Side-chain swaps in an antibody against an Lrp/AsnC regulator

The target is an Lrp/AsnC family transcriptional regulator from Euryarchaeota.

Target sequence: MIAFILCVVQPGTEEDVIEKISNMKNVIEVHELYGEYDMIVKVNVKELGELDILTSSIRRVPGVQMSSTMIKK

Starting antibody Fv, with heavy (HC) and light (LC) chains each numbered sequentially: VH: EVQLVQSGAEVKKPGSSVKVSCKASGGSLRFYASSWVRQAPGQGLEWMGGIIPLIDMENYAQKFQGRVTITADESTSTAYMELSSLRSEDTAVYYCARLPLLKKEDDHFSWGQGTLVTVSS VL: NFMLTQPHSVSESPGKTVTISCTRSSGSIGSNAIYWYQQRPGSAPTTVIYRNNKRPSGVPDRFSGSIDSSSNSASLTISGLKTEDEADYYCQSAAIFSLYFVFGGGTKLTVL

The two are predicted to dock like this:
Amino acid sequence: MIAFILCVVQPGTEEDVIEKISNMKNVIEVHELYGEYDMIVKVNVKELGELDILTSSIRRVPGVQMSSTMIKK
Amino acid sequence: EVQLVQSGAEVKKPGSSVKVSCKASGGSLRFYASSWVRQAPGQGLEWMGGIIPLIDMENYAQKFQGRVTITADESTSTAYMELSSLRSEDTAVYYCARLPLLKKEDDHFSWGQGTLVTVSS
Amino acid sequence: NFMLTQPHSVSESPGKTVTISCTRSSGSIGSNAIYWYQQRPGSAPTTVIYRNNKRPSGVPDRFSGSIDSSSNSASLTISGLKTEDEADYYCQSAAIFSLYFVFGGGTKLTVL
Repeated sequence: MIAFILCVVQPGTEEDVIEKISNMKNVIEVHELYGEYDMIVKVNVKELGELDILTSSIRRVPGVQMSSTMIKK
Repeated sequence: EVQLVQSGAEVKKPGSSVKVSCKASGGSLRFYASSWVRQAPGQGLEWMGGIIPLIDMENYAQKFQGRVTITADESTSTAYMELSSLRSEDTAVYYCARLPLLKKEDDHFSWGQGTLVTVSS
Repeated sequence: NFMLTQPHSVSESPGKTVTISCTRSSGSIGSNAIYWYQQRPGSAPTTVIYRNNKRPSGVPDRFSGSIDSSSNSASLTISGLKTEDEADYYCQSAAIFSLYFVFGGGTKLTVL
């Protein structure tokens, strides 16, 4: 199951946040964005329970201020 | 540099539909927002809607809701805009434009050349 | 749900400086990135400013963009005006991941 997690990140923490998220299990890609979000995280998980665990882990990374999850159709 | 190439001009009758294509030559749509903008003769730019293929998201300006459908084919790097129930006031030049999503991309809107759609009896 | 208001026209002499305003009716101008487009007669628009104040490659540095929170507006400033700068100019507010874009009504710049 492919999902995308859009993050707002505290200015100045971007490099550290990318490093931490890139090393998480089931994280496929991390990209910096322009616009209202600062990052997009592509993930591949078995089911919604794993997605919830992964989104919670991302939100706990120092510098991550908020996130929004989109599941690929 | 990626170029956006649109399909050719069309003459349509009222009540019909038009589908305009926009191909990204030498590039991909995956990491872009594709946007559609029209301009009636002597008028300003009017946003119609857009699509972000990466996240399967599309949205439309309220004025066009129910008449416009925007799609993308990532395999051919082509976006489409279809406008139905055409009226004479839909006579305009239709532009596609795209905006990179990724901070590492060259990151301004690129515009297609425009497609004239004329709606007349 | 907001509008962007631009003056209908501005004019100035070659070599002078002009500023084109773009005022947001509700919500903060700083909530979304502002883009500026130049459109010469018979041509497709081209981007002259992106993300408030950045210039694409090939756009002269006499084009600049700014944001003013106190007037809730964006501005395009063109210094050292040339006759080739005579065009229509549009501001645009872009909420990219909401796919919500708003164009200003456009400003005709005449260089006399």

All structures and binding outcomes here are computed predictions, and experiments might show otherwise.

1. Would the variant with HC I55H, D56Y, L101Y and L102Y be a stronger or a weaker candidate for binding? Far weaker, the prediction says. In the starting design, HC Ile55 rests on target Phe4 and Met70, HC Leu102 meets target His31, and HC Leu101 pairs backbones with target Tyr34. The variant cannot be placed reliably, so no single swap can be blamed. The starting design remains the current lead.

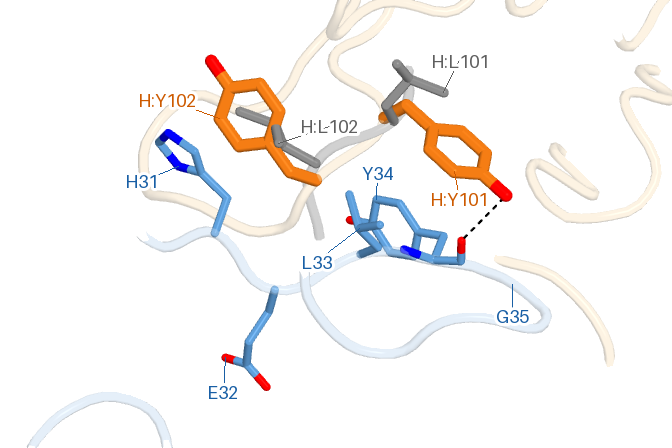
HC L102Y and L101Y, with old side chains in gray, new ones in orange, and target His31, Glu32, Leu33, Tyr34 and Gly35 in blue. Dashes in these pictures mark polar contacts in a single prediction; some don't hold up in repeat predictions, and the text doesn't count them.

2. Would the LC R51Y variant bind less well than the current lead? No, it is predicted to bind better. Both side chains at this CDR-L2 position lie against target Tyr34, but an aromatic ring may suit that partner better than a flexible, charged arginine. LC Ile96 also gains packing against that tyrosine, while HC Asp107 loses it. The swap is carried forward.

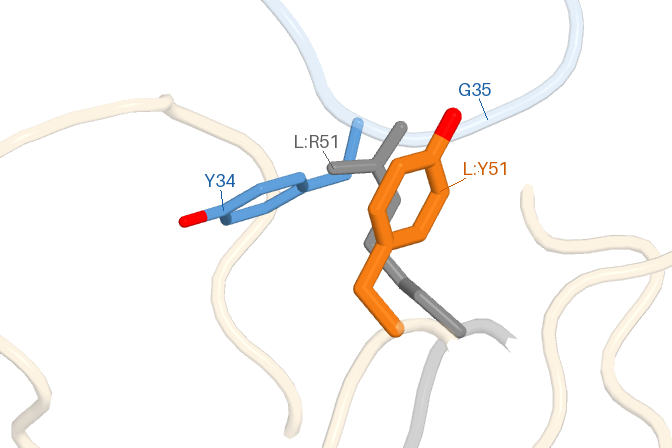
LC R51Y beside target Tyr34 and Gly35.

3. Does the variant with HC P100M and L101A plus LC Y51F and F97V bind more tightly than the current lead? No, less tightly, as modelled. In CDR-L3, LC Phe97 covers target Leu33 and Tyr37 and hydrogen-bonds through its backbone to target Glu36, whereas valine reaches only target Leu6. HC Met100 loses proline's faint touch on target Tyr34, though HC Ala101 and LC Phe51 still engage it. Lost nonpolar surface may contribute, and the set is dropped.

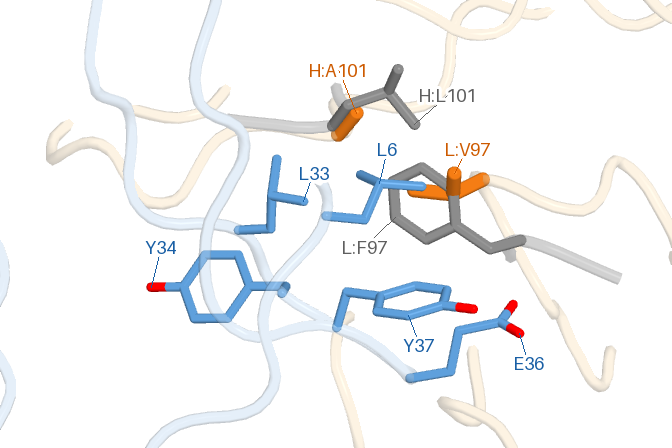
LC F97V and HC L101A with target Leu6, Leu33, Tyr34, Glu36 and Tyr37.

4. Does HC E58T make this antibody a weaker binder? Not weaker, just about equivalent in the prediction. Neither side chain at this CDR-H2 position holds a lasting contact with the target, which may be why the charge matters little. The current lead keeps its glutamate.

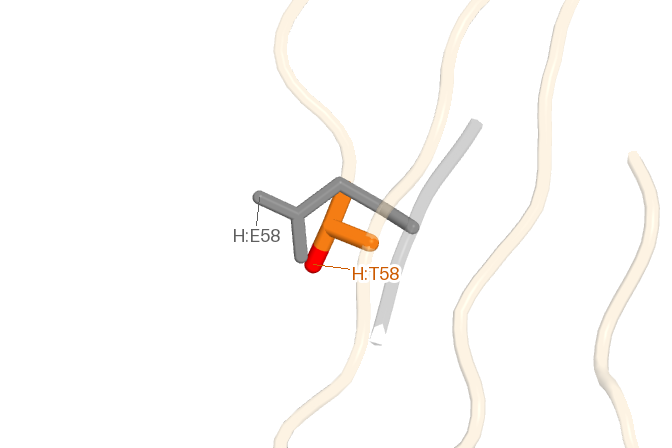
HC E58T, with no target residue close enough to draw.

5. Do HC D56Y and LC S98N bring about stronger binding? No, computed binding roughly matches the current lead's. HC Asp56 forms a salt bridge with target Lys72, and tyrosine packs against that lysine instead. LC Asn98 gives up serine's hydrogen bonding to target Glu36. The changes may offset each other or each matter little, and neither is kept.

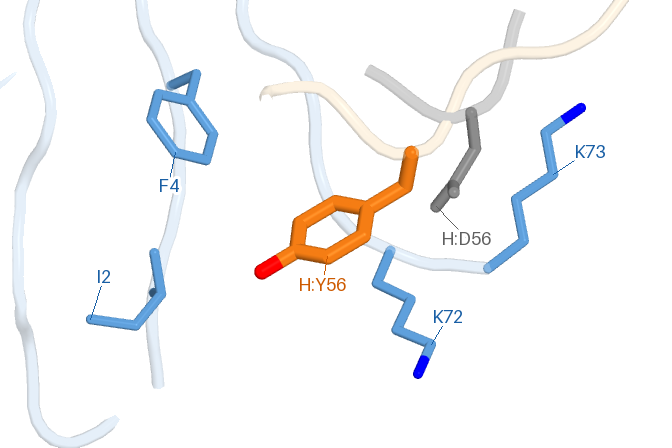
HC D56Y with target Ile2, Phe4, Lys72 and Lys73.

6. Do HC Y32E, S34T, K104F and D107G favor or disfavor binding? They favor it, according to the prediction. Of the new residues, only HC Gly107 even grazes the target, at Tyr34. Elsewhere, HC Phe31 settles on target His31, HC Asp56 packs against target Lys72, and HC Lys103 gains a salt bridge to target Glu32, although it and HC Leu54 lose some packing. The benefit may come indirectly, from reshaping CDR-H1 and CDR-H3. All four swaps are carried forward.

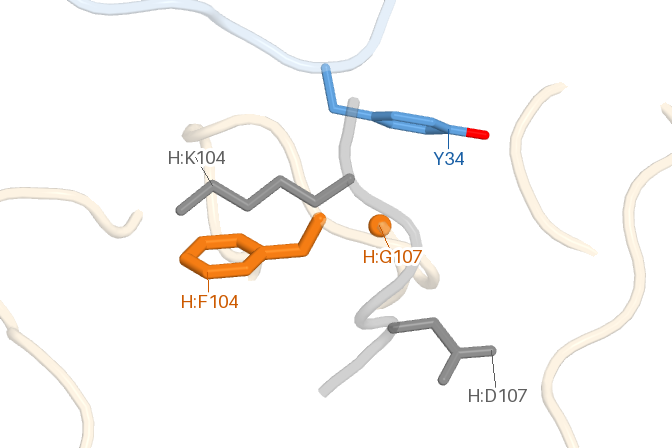
HC K104F and D107G near target Tyr34, with the old binder laid onto the new pose.

7. Would the variant with HC L101S and LC I96V be a stronger or a weaker candidate? Weaker, the model suggests. HC Ser101 preserves the backbone hydrogen bond to target Tyr34, but LC Val96 loses a light touch on target Glu36, and the bridge from HC Asp56 to target Lys72 disappears. Leucine's bulk may help support CDR-H3, though this trial does not isolate it. Both swaps are dropped.

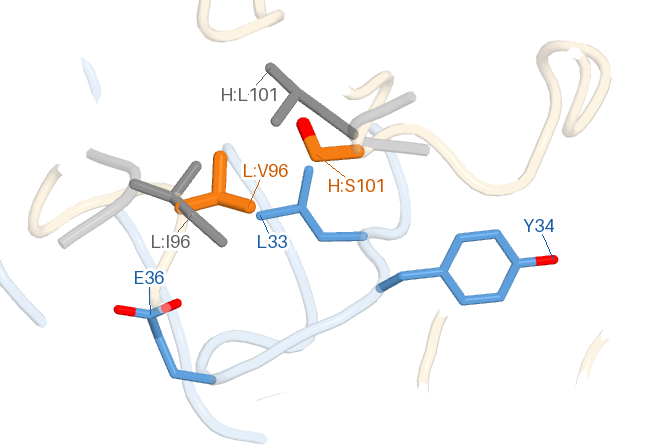
HC L101S and LC I96V with target Leu33, Tyr34 and Glu36.

8. Would the variant with HC K103R and F104K plus LC I34V and Y51R bind less well than the current lead? Yes, less well, by prediction. HC Arg103 keeps lysine's bridge to target Glu32 and adds one to target Asp38. However, LC Arg51 lies on target Tyr34 without tyrosine's packing on target Gly35 or its hydrogen bond to the backbone of target Glu36. The other swapped positions make no lasting contact. The extra salt bridge does not rescue the set, which is discarded.

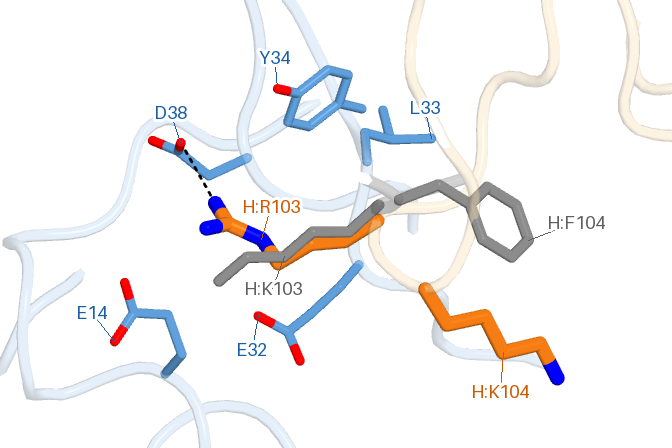
HC K103R and F104K with target Glu14, Glu32, Leu33, Tyr34 and Asp38.

9. Does the variant with HC D106A and F109T bind more tightly than the current lead? Yes, it is expected to. In CDR-H3, HC Ala106 nestles against target Tyr34, where aspartate has no stable contact, and HC Lys103 gains packing on target Leu33. HC position 109 stays off the interface. A small, uncharged side chain plausibly suits the tyrosine ring, but either swap could be responsible. Both are kept.

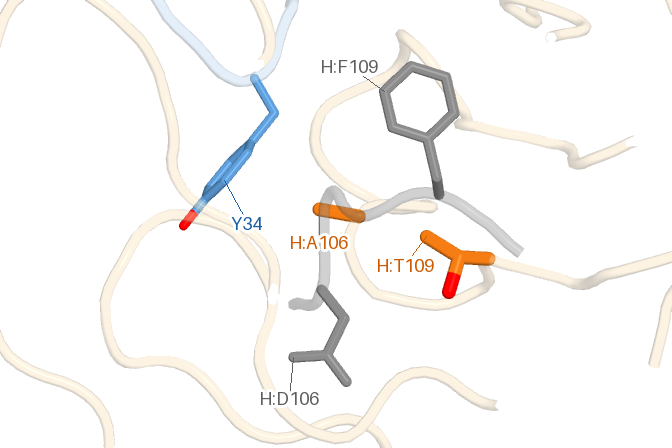
HC D106A and F109T near target Tyr34.

10. Do HC L101G and LC I96M make this a weaker binder? Yes, a much weaker one in the model. HC Gly101 still pairs backbones with target Tyr34, but HC Lys103 loses its backbone bond and packing with target Glu32, and HC Leu102 slides from target His31 to Leu33. LC Met96 loses isoleucine's slight contact with target Glu36. Glycine's flexibility may let CDR-H3 slip out of place. Neither swap is kept.

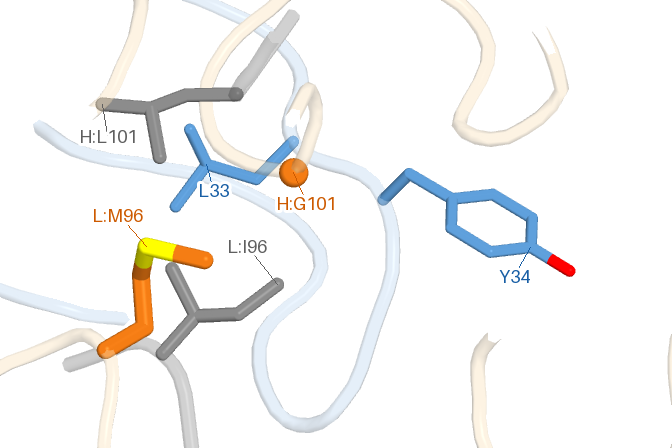
HC L101G and LC I96M with target Leu33 and Tyr34.

11. Do LC A94I and Y100L bring about stronger binding than the current lead's? Yes, stronger binding is predicted. Neither CDR-L3 position steadily touches the target before or after, so the contacts do not explain the gain. Both swaps join the current lead.

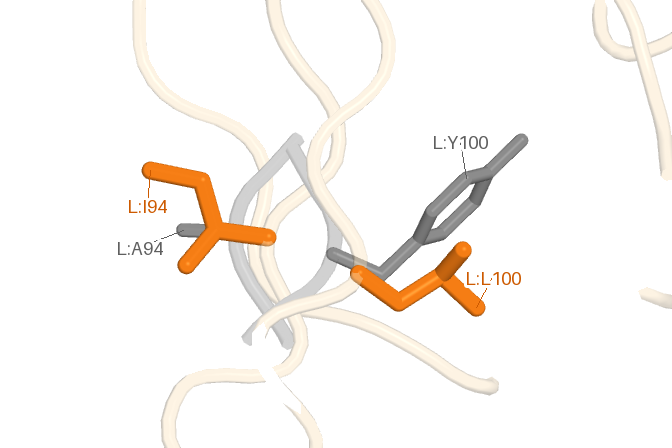
LC A94I and Y100L, with no target residue close enough to draw.

12. Do HC I55D and LC Y50H favor or disfavor binding? They strongly disfavor it, as computed. HC Asp55 still meets target Phe4 and gains a backbone hydrogen bond to target Lys72, but loses isoleucine's contact with target Met70. Neighboring HC Leu54 also leaves target Phe4. In the framework, LC His50 keeps tyrosine's packing on target Tyr34 and adds a hydrogen bond. Placing a charge on a nonpolar patch seems the likelier cost. Both swaps are dropped.

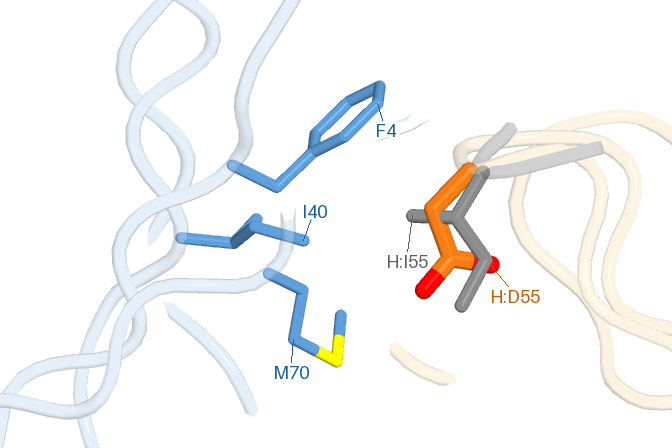
HC I55D with target Phe4, Ile40 and Met70.

13. Would the variant with HC R30K and A106P plus LC Y51R and L100Y be a stronger or a weaker candidate? Far weaker, the prediction indicates. HC Pro106 only brushes target Tyr34, where alanine packs, and LC Arg51 loses tyrosine's contact with target Gly35. HC Lys30 retains the salt bridge to target Glu29, and LC position 100 stays off the interface. Poorer packing around the target's Tyr34 loop may contribute. The current lead stands.

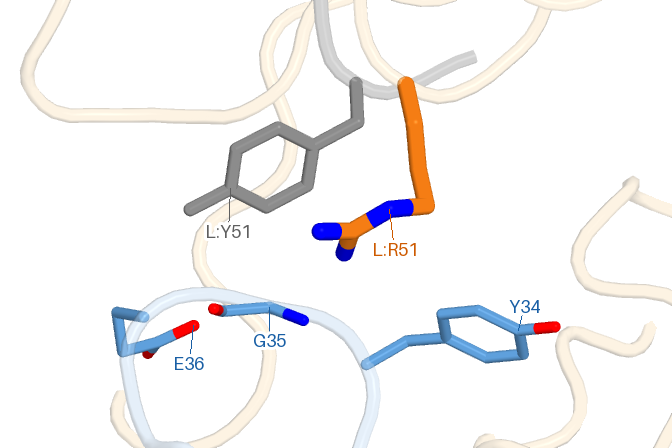
LC Y51R with target Tyr34, Gly35 and Glu36.

14. Would the variant with just HC R30K and LC Y51R bind less well than the current lead? Yes, far less well in the model, so this pair suffices for a large loss. HC Lys30 again bridges to target Glu29, LC Arg51 again misses target Gly35, and HC Leu54 comes off target Phe4. Trial 2 casts suspicion on losing LC Tyr51, though the lysine may also cost something. Neither swap is kept.

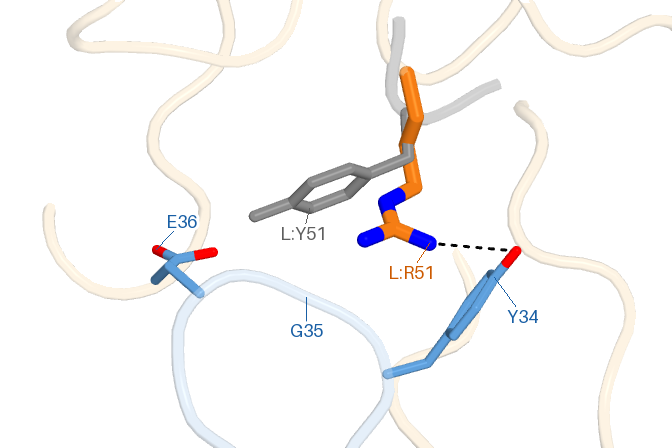
LC Y51R beside target Tyr34, Gly35 and Glu36.

15. Does the variant with HC I55Y and K103M bind more tightly than the current lead? No, it is predicted to bind far less tightly. In the lead, HC Ile55 sits on target Phe4 and Met70, while HC Lys103 lies along target Glu32, Leu33 and Tyr34. The variant has no dependable bound structure. Tyrosine may crowd the patch, and methionine cannot form lysine's salt bridge, but the cause is uncertain. Both are discarded.

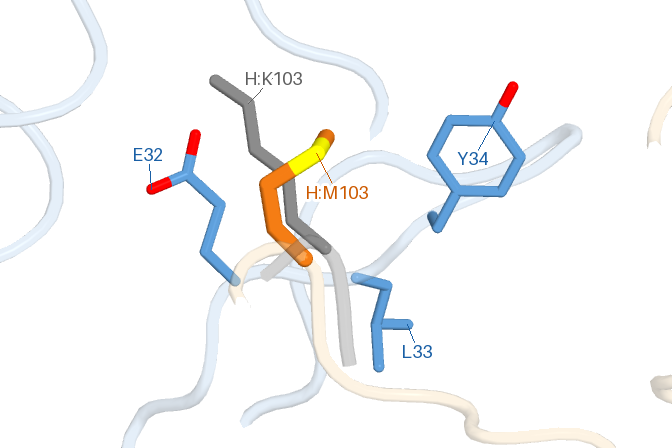
HC K103M with target Glu32, Leu33 and Tyr34.

16. Do HC K103F and A106Y make this a weaker binder? Yes, a far weaker one, as modelled. HC Phe103 keeps the backbone bond to target Glu32 but not the salt bridge, and neither new ring packs on target Tyr34 as the old residues do. CDR-H2 also loses packing on target Phe4 and Met70. Lost charge pairing and excess bulk are both plausible causes, and the swaps are dropped.

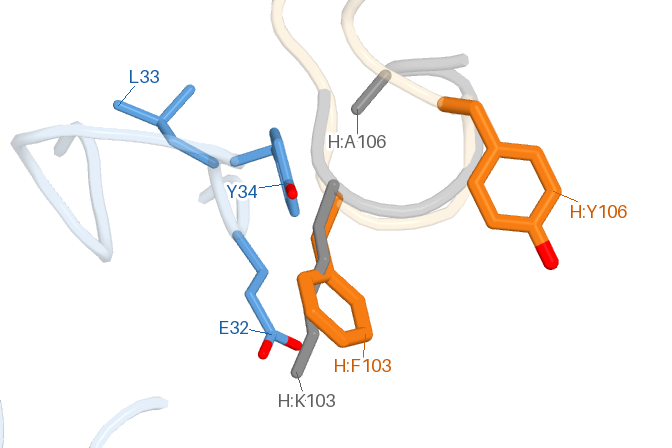
HC K103F and A106Y with target Glu32, Leu33 and Tyr34.

17. Does HC T34S bring about stronger binding than the current lead's? No, predicted binding weakens greatly. Neither residue at this CDR-H1 position has a stable target contact, and LC Phe97 even gains packing on target Tyr37, so the contacts leave the loss unexplained. Threonine's extra methyl group may brace the antibody's loops from within. HC Thr34 stays.

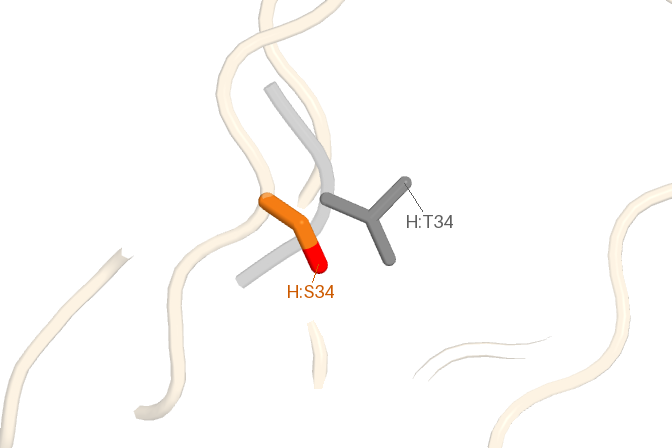
HC T34S, with no target residue close enough to draw.

18. Do HC R30K, L101W and L102V plus LC F97V favor or disfavor binding? They heavily disfavor it in the prediction. HC Trp101 adds packing on target Leu6, Leu33 and Ile40, HC Val102 still meets target His31, and LC Val97 trades target Leu33 for Glu36 and Tyr37. Yet the salt bridges from HC positions 30 and 103 to target Glu29 and Glu32 vanish. The new packing may come at the expense of charge pairing. None of the swaps is kept.

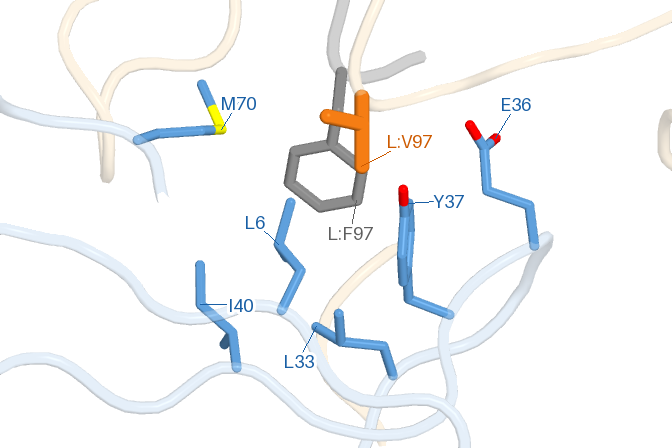
LC F97V with target Leu6, Leu33, Glu36, Tyr37, Ile40 and Met70.

The best design overall comes from trial 11 and is predicted to bind far better than the start, with a confidently modelled interface. It carries HC Y32E, S34T, K104F, D106A, D107G and F109T, with LC R51Y, A94I and Y100L.

Final sequence: VH: EVQLVQSGAEVKKPGSSVKVSCKASGGSLRFEATSWVRQAPGQGLEWMGGIIPLIDMENYAQKFQGRVTITADESTSTAYMELSSLRSEDTAVYYCARLPLLKFEAGHTSWGQGTLVTVSS VL: NFMLTQPHSVSESPGKTVTISCTRSSGSIGSNAIYWYQQRPGSAPTTVIYYNNKRPSGVPDRFSGSIDSSSNSASLTISGLKTEDEADYYCQSIAIFSLLFVFGGGTKLTVL

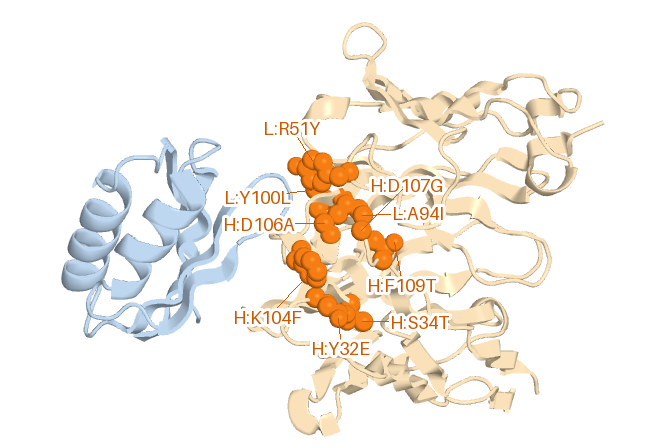
The whole final complex, with the target in pale blue, the binder in pale orange and side chains that differ from the start as orange spheres.

What does this target want from a binder? The predictions favor a CDR-H3 that pairs backbones with target Glu32 and Tyr34, through HC Lys103 and Leu101. The lysine also supplies a positive charge for target Glu32, as HC Arg30 does for target Glu29, while HC Asp56 pairs with target Lys72 but appears replaceable. Around target Tyr34, they favor close packing from tyrosine at LC position 51 and a small, uncharged residue at HC position 106, alongside LC Tyr50 and Lys54.

Nonpolar side chains carry the rest: HC Leu54 and Ile55 on the patch of target Phe4, Ile40 and Met70, HC Phe31 and Leu102 on target His31, and LC Phe97 on target Leu6 and Leu33. Away from direct contact, the predictions favor HC Thr34 and the pair of LC Ile94 and Leu100.

The clearest things to avoid are arginine at LC position 51 and serine at HC position 34, each isolated by a single swap. On the less certain evidence of combined swaps, the predictions also disfavor charged or aromatic residues at HC position 55 and replacements for HC Arg30, Leu101, Lys103 or LC Phe97, even when these add contacts.